The target was the Cdc25 phosphatase Ibp1 from Sordariomycetes, or possibly one domain of it.

Target sequence: MSRFTIANLPRMEVAALSEQLRTLQAPDNSIAVVDVRDGDHIGGHIKGSKWVPSHQFDAQLPTLLRQLENTQTVVFHCALSKQRGPSAALQYIRAREAEHGAASIAAPDSANMSARTDSNDQRTSELEGEAHQKYTPVAQKVCVLRGGFSKWQEAHGTDERLTEAYVKDLWEDY

Starting binder sequence: SRDLYYFHLLIAIYNIIMNIRREAEEKVAKTGSPEEKKRIQEEARAQKKIYRKLWLKSIKLNDQ

Here is the predicted structure of the unmutated complex.
Amino acid sequence: MSRFTIANLPRMEVAALSEQLRTLQAPDNSIAVVDVRDGDHIGGHIKGSKWVPSHQFDAQLPTLLRQLENTQTVVFHCALSKQRGPSAALQYIRAREAEHGAASIAAPDSANMSARTDSNDQRTSELEGEAHQKYTPVAQKVCVLRGGFSKWQEAHGTDERLTEAYVKDLWEDY
Amino acid sequence: SRDLYYFHLLIAIYNIIMNIRREAEEKVAKTGSPEEKKRIQEEARAQKKIYRKLWLKSIKLNDQ
């Protein structure tokens, strides 16, 4: 059935995500972050992320699929990325494959890293940019942010270019 | 309703931590002594640490 499990879901490291977010230019569909936290969202969030609380995820999934249809990389996370983030990623993958076929999602091993040089937009922007969306991604990469927001805030919580509405007192232990 | 329970619990802990912060800031604003300011901040940090541990534990339980 599904090529994906909790165990083989691609993971993205915090440093890799922050590097990609720093290089974003508007308009840009290269990467999107989906935050499925519930009440713990109040302690801050990754800037530009889409908040889709896990208890509403099933109801919001059709809308999320449309919003992310042409996005190249989608990164799911929760507080720790141990259960709700991976589960949401799997549900999303299954729904996208059901709508667009198995080729619409990159294979698990090929999605472990963000966009590679040979998947570089140079080829897309010059030769294959005629599609209705100006972007023609071959297959969407879906991954989970390793360590969730807990690990993200350790590195980037106080960086207002990367983290929004951060409440340091909730996370600072030392 | 489990989700709703943890949602309200997390909000309550957040509010307690914010109150501790606000009260400490008010006390610090009233003192000119660096030593007294440090004592006030250390007390607030110790109080927040108790609730921060509960906050993190509640997130872990909610995210199991």
């Amino acid at each position: 059935m599904s090529r994906f499990t909790i165990a083989n879901l691609p993971r993205m490291e915090v440093a890799a995500l922050s590097e990609q977010l720093r290089t974003l230019q508007a308009p840009d569909n290269s990467i999107a972050v989906v935050d499925v936290r519930d009440g713990d969202h109040i302690g801050g969030h990754i800037k530009g992320s889409k908040w889709v609380p896990s208890h509403q995820f099933d109801a919001q999934l059709p809308t999320l699929l449309r919003q992310l249809e042409n996005t190249q990389t989608v990164v799911f996370h929760c507080a720790l990325s141990k259960q709700r983030g991976p589960s949401a990623a799997l549900q999303y993958i299954r729904a996208r494959e059901a709508e667009h076929g198995a080729a619409s999602i990159a294979a698990p091993d090929s999605a472990n890293m963000s966009a590679r040089t040979d998947s570089n937009d140079q080829r897309t922007s010059e030769l294959e940019g005629e599609a209705h969306q100006k972007y023609t991604p071959v297959a969407q990469k879906v991954c989970v942010l390793r360590g969730g927001f807990s690990k993200w805030q350790e590195a980037h919580g106080t960086d207002e270019r990367l983290t929004e509405a951060y409440v340091k007192d909730l996370w600072e232990d030392y | 309703s489990r989700d709703l329970y943890y949602f309200h619990l997390l909000i309550a802990i957040y509010n307690i931590i914010m109150n501790i912060r606000r009260e400490a800031e008010e006390k610090v604003a009233k003192t000119g002594s660096p030593e007294e300011k440090k004592r006030i901040q250390e007390e607030a940090r110790a109080q927040k640490k108790i609730y921060r541990k509960l906050w993190l534990k509640s997130i872990k339980l909610n995210d199991q």

All structures and changes in binding described here were computed, not measured.

Once L to Y at position 10 and K to A at position 30 were introduced into the starting binder, the predicted interaction strengthened. Y10 lay against the target's G39 and D40, as the leucine had, while position 30 made no lasting contact either way. A flat ring may cover the exposed backbone at a glycine better, though neither mutation was tested alone. Both were kept.

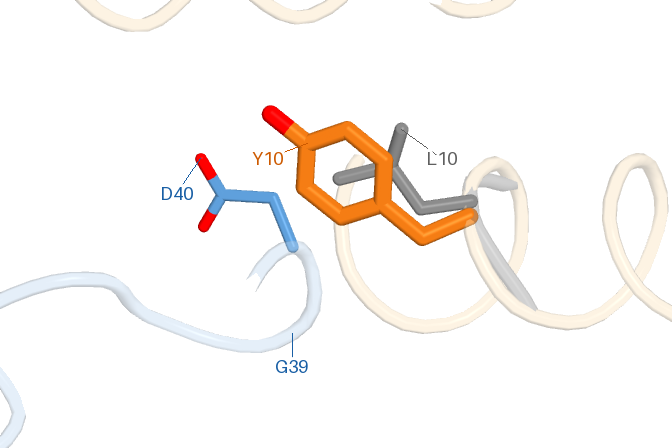
L to Y at binder position 10 beside G39 and D40, with the old side chain gray, the new one orange and target residues blue. These views use one predicted model apiece and draw its polar contacts as dashes; only those that persist from model to model count as bonds in the text.

Changing K to N at position 48 and W to Y at position 55 weakened predicted binding, and no reliable placement of the binder emerged. K48 had formed a salt bridge with the target's D169, and W55 had rested on its D40, I42 and L170. Asparagine lacks the charge and tyrosine has a smaller ring system, so either could have been responsible. Neither was kept.

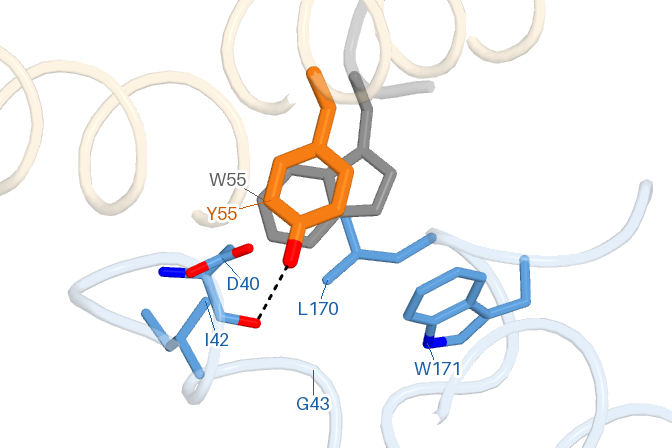
W to Y at binder position 55, with target residues D40, I42, L170 and W171.

Following Y to S at position 14 and M to A at position 18, the binder was expected to bind less tightly than the running best. Y14 had touched the target's I42 and V167, and M18 its V167 and D169. The new complex was too uncertain to interpret, but two small side chains probably left that hydrophobic patch uncovered. The pair was dropped.

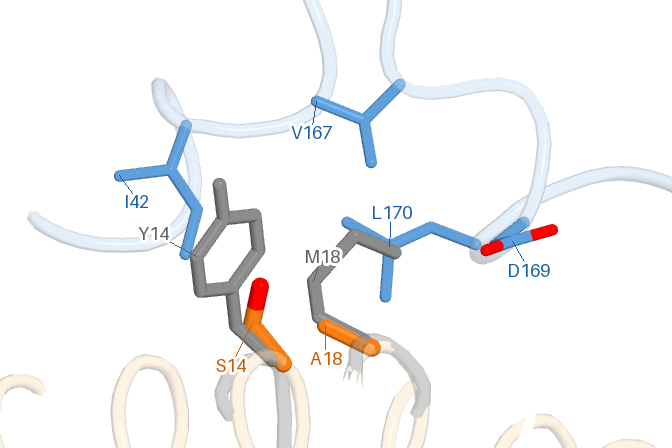
Y to S at binder position 14 and M to A at 18, with target residues I42, V167, D169 and L170.

When the binder underwent Y to F at position 5 and I to L at position 59, its complex was predicted to form more readily. Position 5 stayed off the interface. L59 retained the isoleucine's contacts with the target's D40 and A79 but traded L80 for W171. Leucine may fit there better and generally favors a helix, although its share of the gain was not isolated. This became the running best.

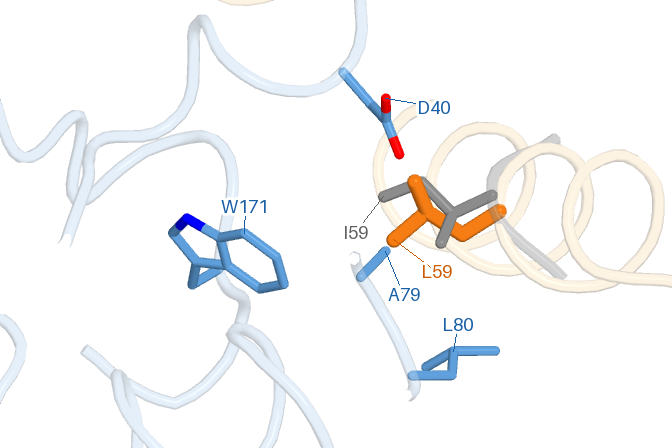
I to L at binder position 59, with target residues D40, A79, L80 and W171.

Once W to Y at position 55 and D to N at position 63 were introduced, the modelled interaction weakened sharply, leaving no dependable bound structure. D63 had hydrogen-bonded to the target's backbone at K82, Q83 and R84 and paired with the charge of R84. That loop belongs to the phosphate-binding motif, so it plausibly prefers a carboxylate to a neutral amide. Losing W55 may also have contributed, and both mutations were discarded.

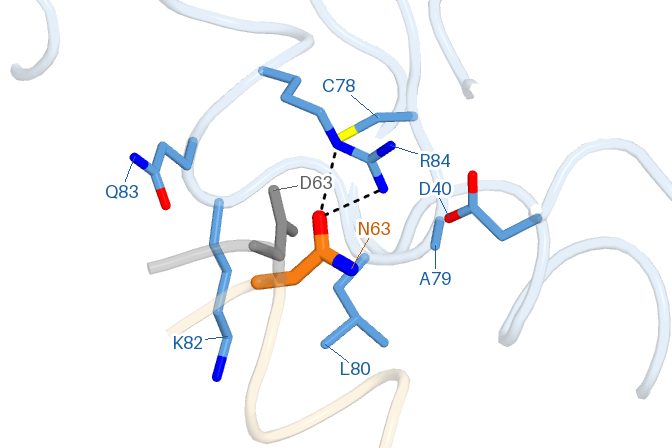
D to N at binder position 63, with target residues including L80, K82, Q83 and R84.

Mutating F to Y at position 5 and Y to I at position 10 reduced predicted binding. Position 5 again made no regular contact. I10 still met the target's D40 but no longer covered G39, consistent with a ring suiting that surface better. The running best stood.

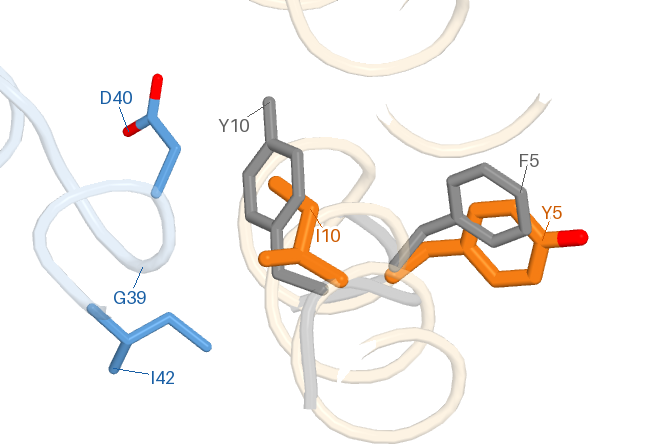
Y to I at binder position 10 and F to Y at 5, with target residues G39, D40 and I42.

Following Y to G at position 10 and N to H at position 62, the binder was predicted to bind far less tightly. G10 only grazed the target's G39 and I42. H62 reached its D38 and hydrogen-bonded to R84, which the asparagine had scarcely met. Removing the ring and putting a flexible glycine in a helix may have outweighed those additions. Neither mutation was retained.

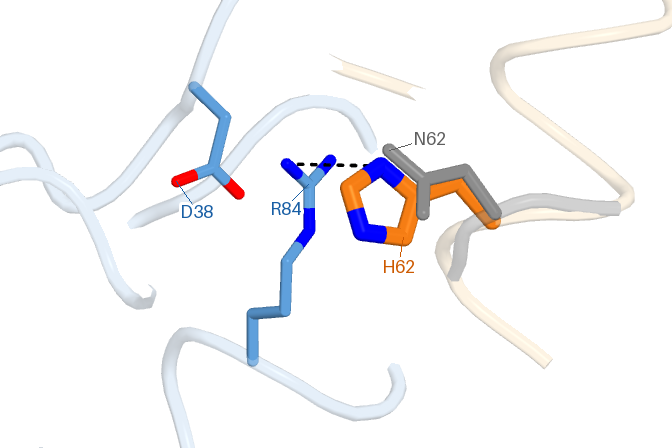
N to H at binder position 62, with target residues D38 and R84.

With K to E at position 48 and L to I at position 59, the complex was expected to form much less readily, and its geometry could not be trusted. The first mutation replaced the salt-bridge partner of the target's D169 with a like charge. The second gave up the leucine that had touched its W171. Since earlier designs had accommodated I59, charge reversal seemed the likelier cause. Both were set aside.

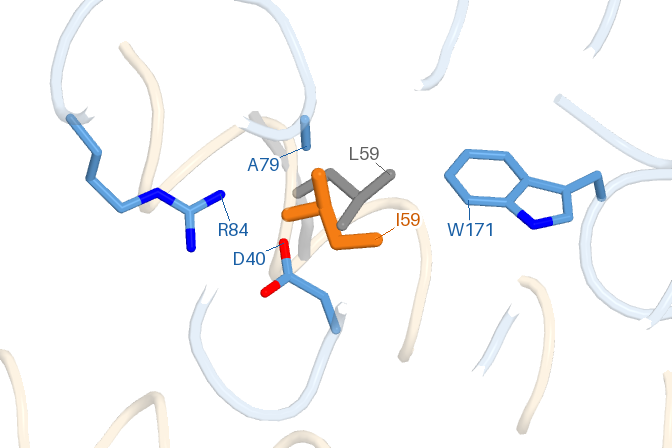
L to I at binder position 59, with target residues D40, A79, R84 and W171.

Once I to F at position 11 and L to F at position 59 were introduced, the predicted interaction persisted essentially unaltered. F11 still touched the target's I42, and F59 added L80 to the leucine's contacts. However, the binder's D63 lost its hold on L80 and its backbone hydrogen bonds to K82 and Q83. Larger rings apparently fitted without net benefit, so the running best stayed.

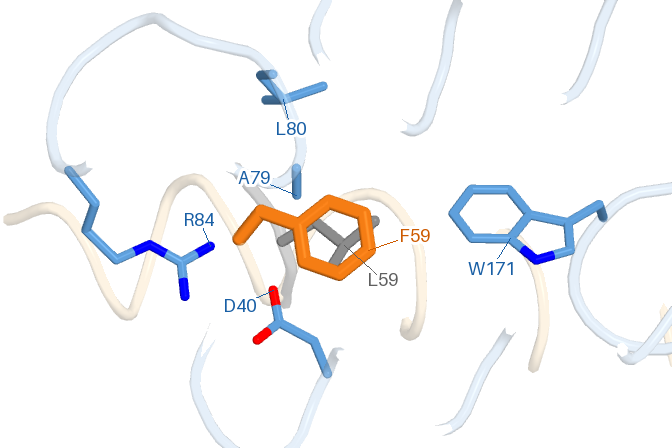
L to F at binder position 59, with target residues D40, A79, L80 and W171.

Replacing I with L at position 11 and R with K at position 52 weakened computed binding. L11 drew away from the target's I42. R52 had hydrogen-bonded to the target's D169 backbone and lain along L170, W171 and E172, whereas K52 bonded to the W171 backbone and lost L170. Positive charge alone may not substitute for arginine's broad, flat end group. The design was not kept.

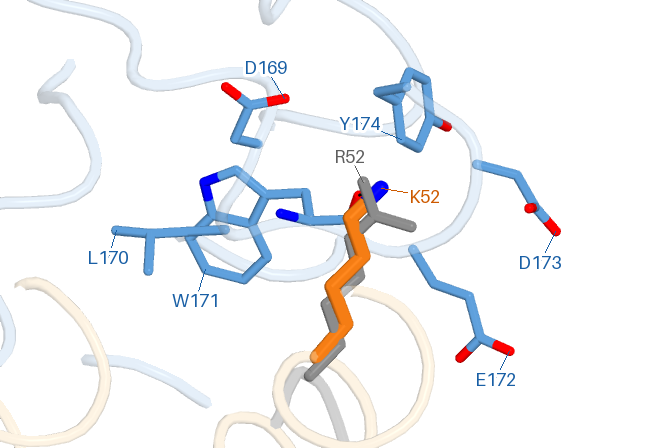
R to K at binder position 52, with target residues D169 through Y174.

Following Y to L at position 14 and R to H at position 52, the binder was expected to bind less tightly. L14 preserved the tyrosine's contacts with the target's I42 and V167. The shorter H52 touched W171 and bonded to the E172 backbone, but reached neither D169 nor L170. That pointed toward position 52 without clearing position 14, and both mutations were dropped.

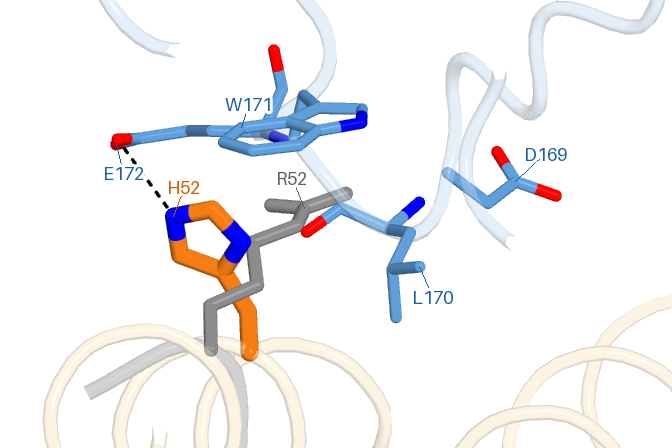
R to H at binder position 52, with target residues D169, L170, W171 and E172.

When the binder underwent R to F at position 52 and Q to M at position 64, its complex was predicted to form far less readily, with no credible arrangement. Q64 had only brushed the target's Q83. The likelier loss was R52, since a phenylalanine side chain offers neither hydrogen bonds nor charge to that acidic stretch of the target. Neither was carried forward.

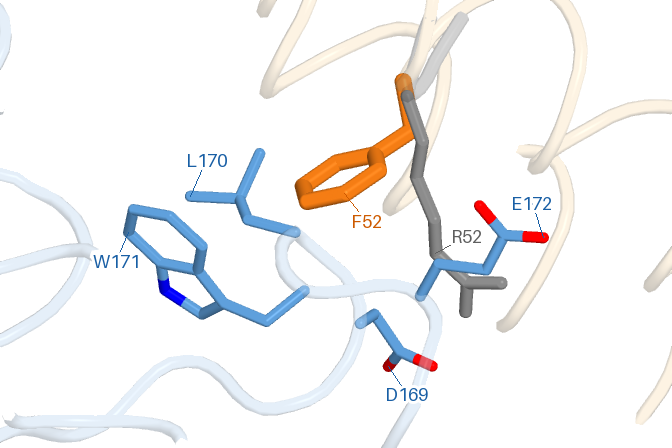
R to F at binder position 52, laid onto the earlier design's pose, with target residues D169 through E172.

Once K to H at position 49 and D to Y at position 63 were introduced, the modelled interaction weakened greatly and the binder's placement became uncertain. K49 had made only glancing contact with the target's E172. A bulky, neutral tyrosine was unlikely to reproduce the bonds D63 had made to K82, Q83 and R84. The pair was discarded.

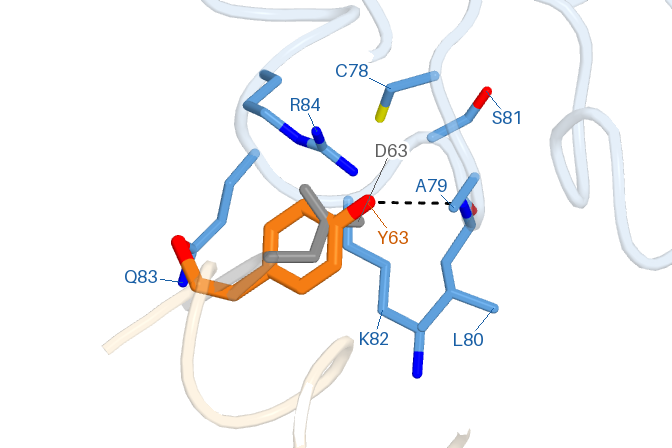
D to Y at binder position 63, with target residues C78 through R84.

Combining I to L at position 11 with K to H at position 49 had no clear effect on predicted binding. L11 again lost the target's I42, while H49 gained a hydrogen bond to its D173. Unless these effects cancelled, both mutations were harmless, implicating K52 and Y63 in the earlier designs that contained them. The running best was unchanged.

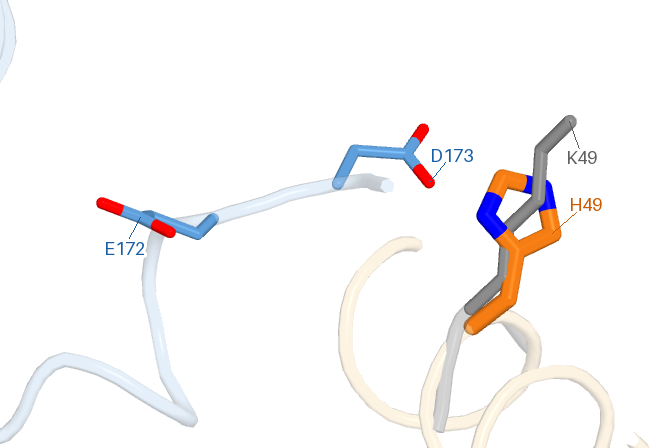
K to H at binder position 49, with target residues E172 and D173.

Following K to E at position 53, the binder was predicted to bind more tightly. Neither side chain held any lasting contact with the target. Elsewhere, the binder's R45 gained the target's Y174, and D63 lost its hydrogen bond to the R84 backbone. These shifts did not clearly explain the gain, though relieving repulsion on a lysine-rich helix might have helped. E53 joined the running best.

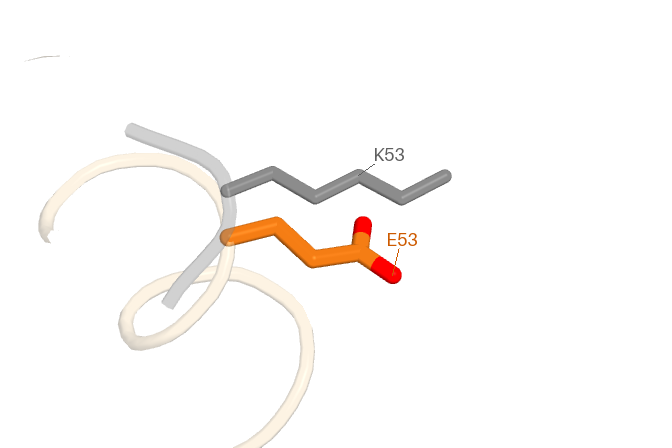
K to E at binder position 53, with no target residue close enough to be drawn.

With Y to I at position 10 and N to H at position 62, the complex was expected to form much less readily. I10 again lost the target's G39, and H62 again hydrogen-bonded to its R84. Both designs containing H62 fared worse than the one pairing I10 with Y5, so the histidine may have carried its own cost despite that bond. Neither mutation was kept.

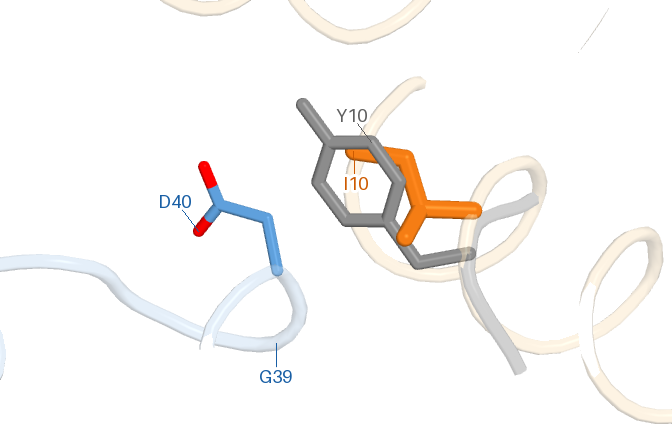
Y to I at binder position 10, with target residues G39 and D40.

Once Y to F at position 6 and E to D at position 25 were introduced, the predicted interaction strengthened. Neither position engaged the target steadily, before or after. The binder's D63 gained contact with the target's Q83 and recovered its R84 backbone bond, while the binder's F7 lost G39. Any effect was presumably indirect and could not be assigned to either mutation. Both were kept.

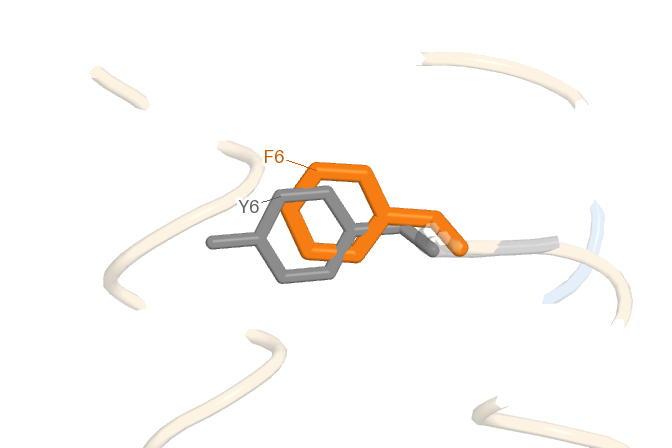
Y to F at binder position 6, with no target residue close enough to be drawn.

This design was the overall best, carrying F5, F6, Y10, D25, A30, E53 and L59. It had a confidently modelled interface and was predicted to bind far better than the starting binder.

Final binder sequence: SRDLFFFHLYIAIYNIIMNIRREADEKVAATGSPEEKKRIQEEARAQKKIYRELWLKSLKLNDQ

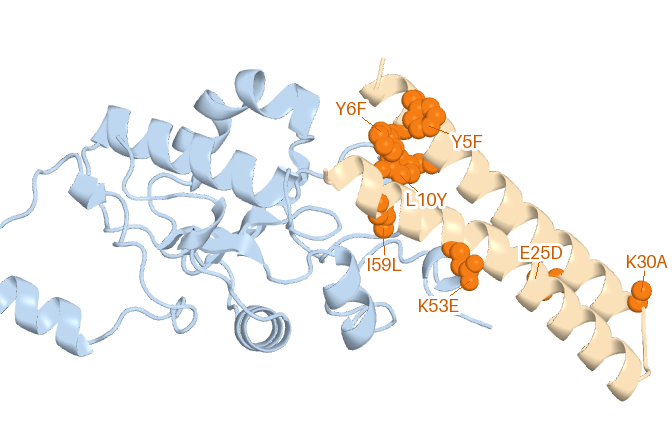
The final complex, with the target pale blue, the binder pale orange and side chains that differ from the start as orange spheres.

For this target, the predictions favored an aspartate at binder position 63, facing the target's backbone from K82 to R84. They favored positive side chains along the target's acidic end: R21 and K48 against D169, and R45 and R52 against D173. Arginine looked particularly important at 52, where every design with lysine, histidine or phenylalanine fared worse.

Between those polar anchors, they favored large hydrophobic side chains: Y10 over the target's G39 and D40, Y14 on its I42 and V167, and W55 across its D40, I42, L170 and W171. Leucine suited position 59 beside the target's A79 and W171, with phenylalanine apparently tolerated. Binder positions 11 and 49 seemed permissive, and changes away from the interface also brought predicted gains.

The predictions argued against removing the charge at binder positions 48 or 63, shrinking 10 or 55, trimming 14 and 18 together, and placing histidine at 62. These cautions all came from paired mutations, so the contribution of each position remained an inference.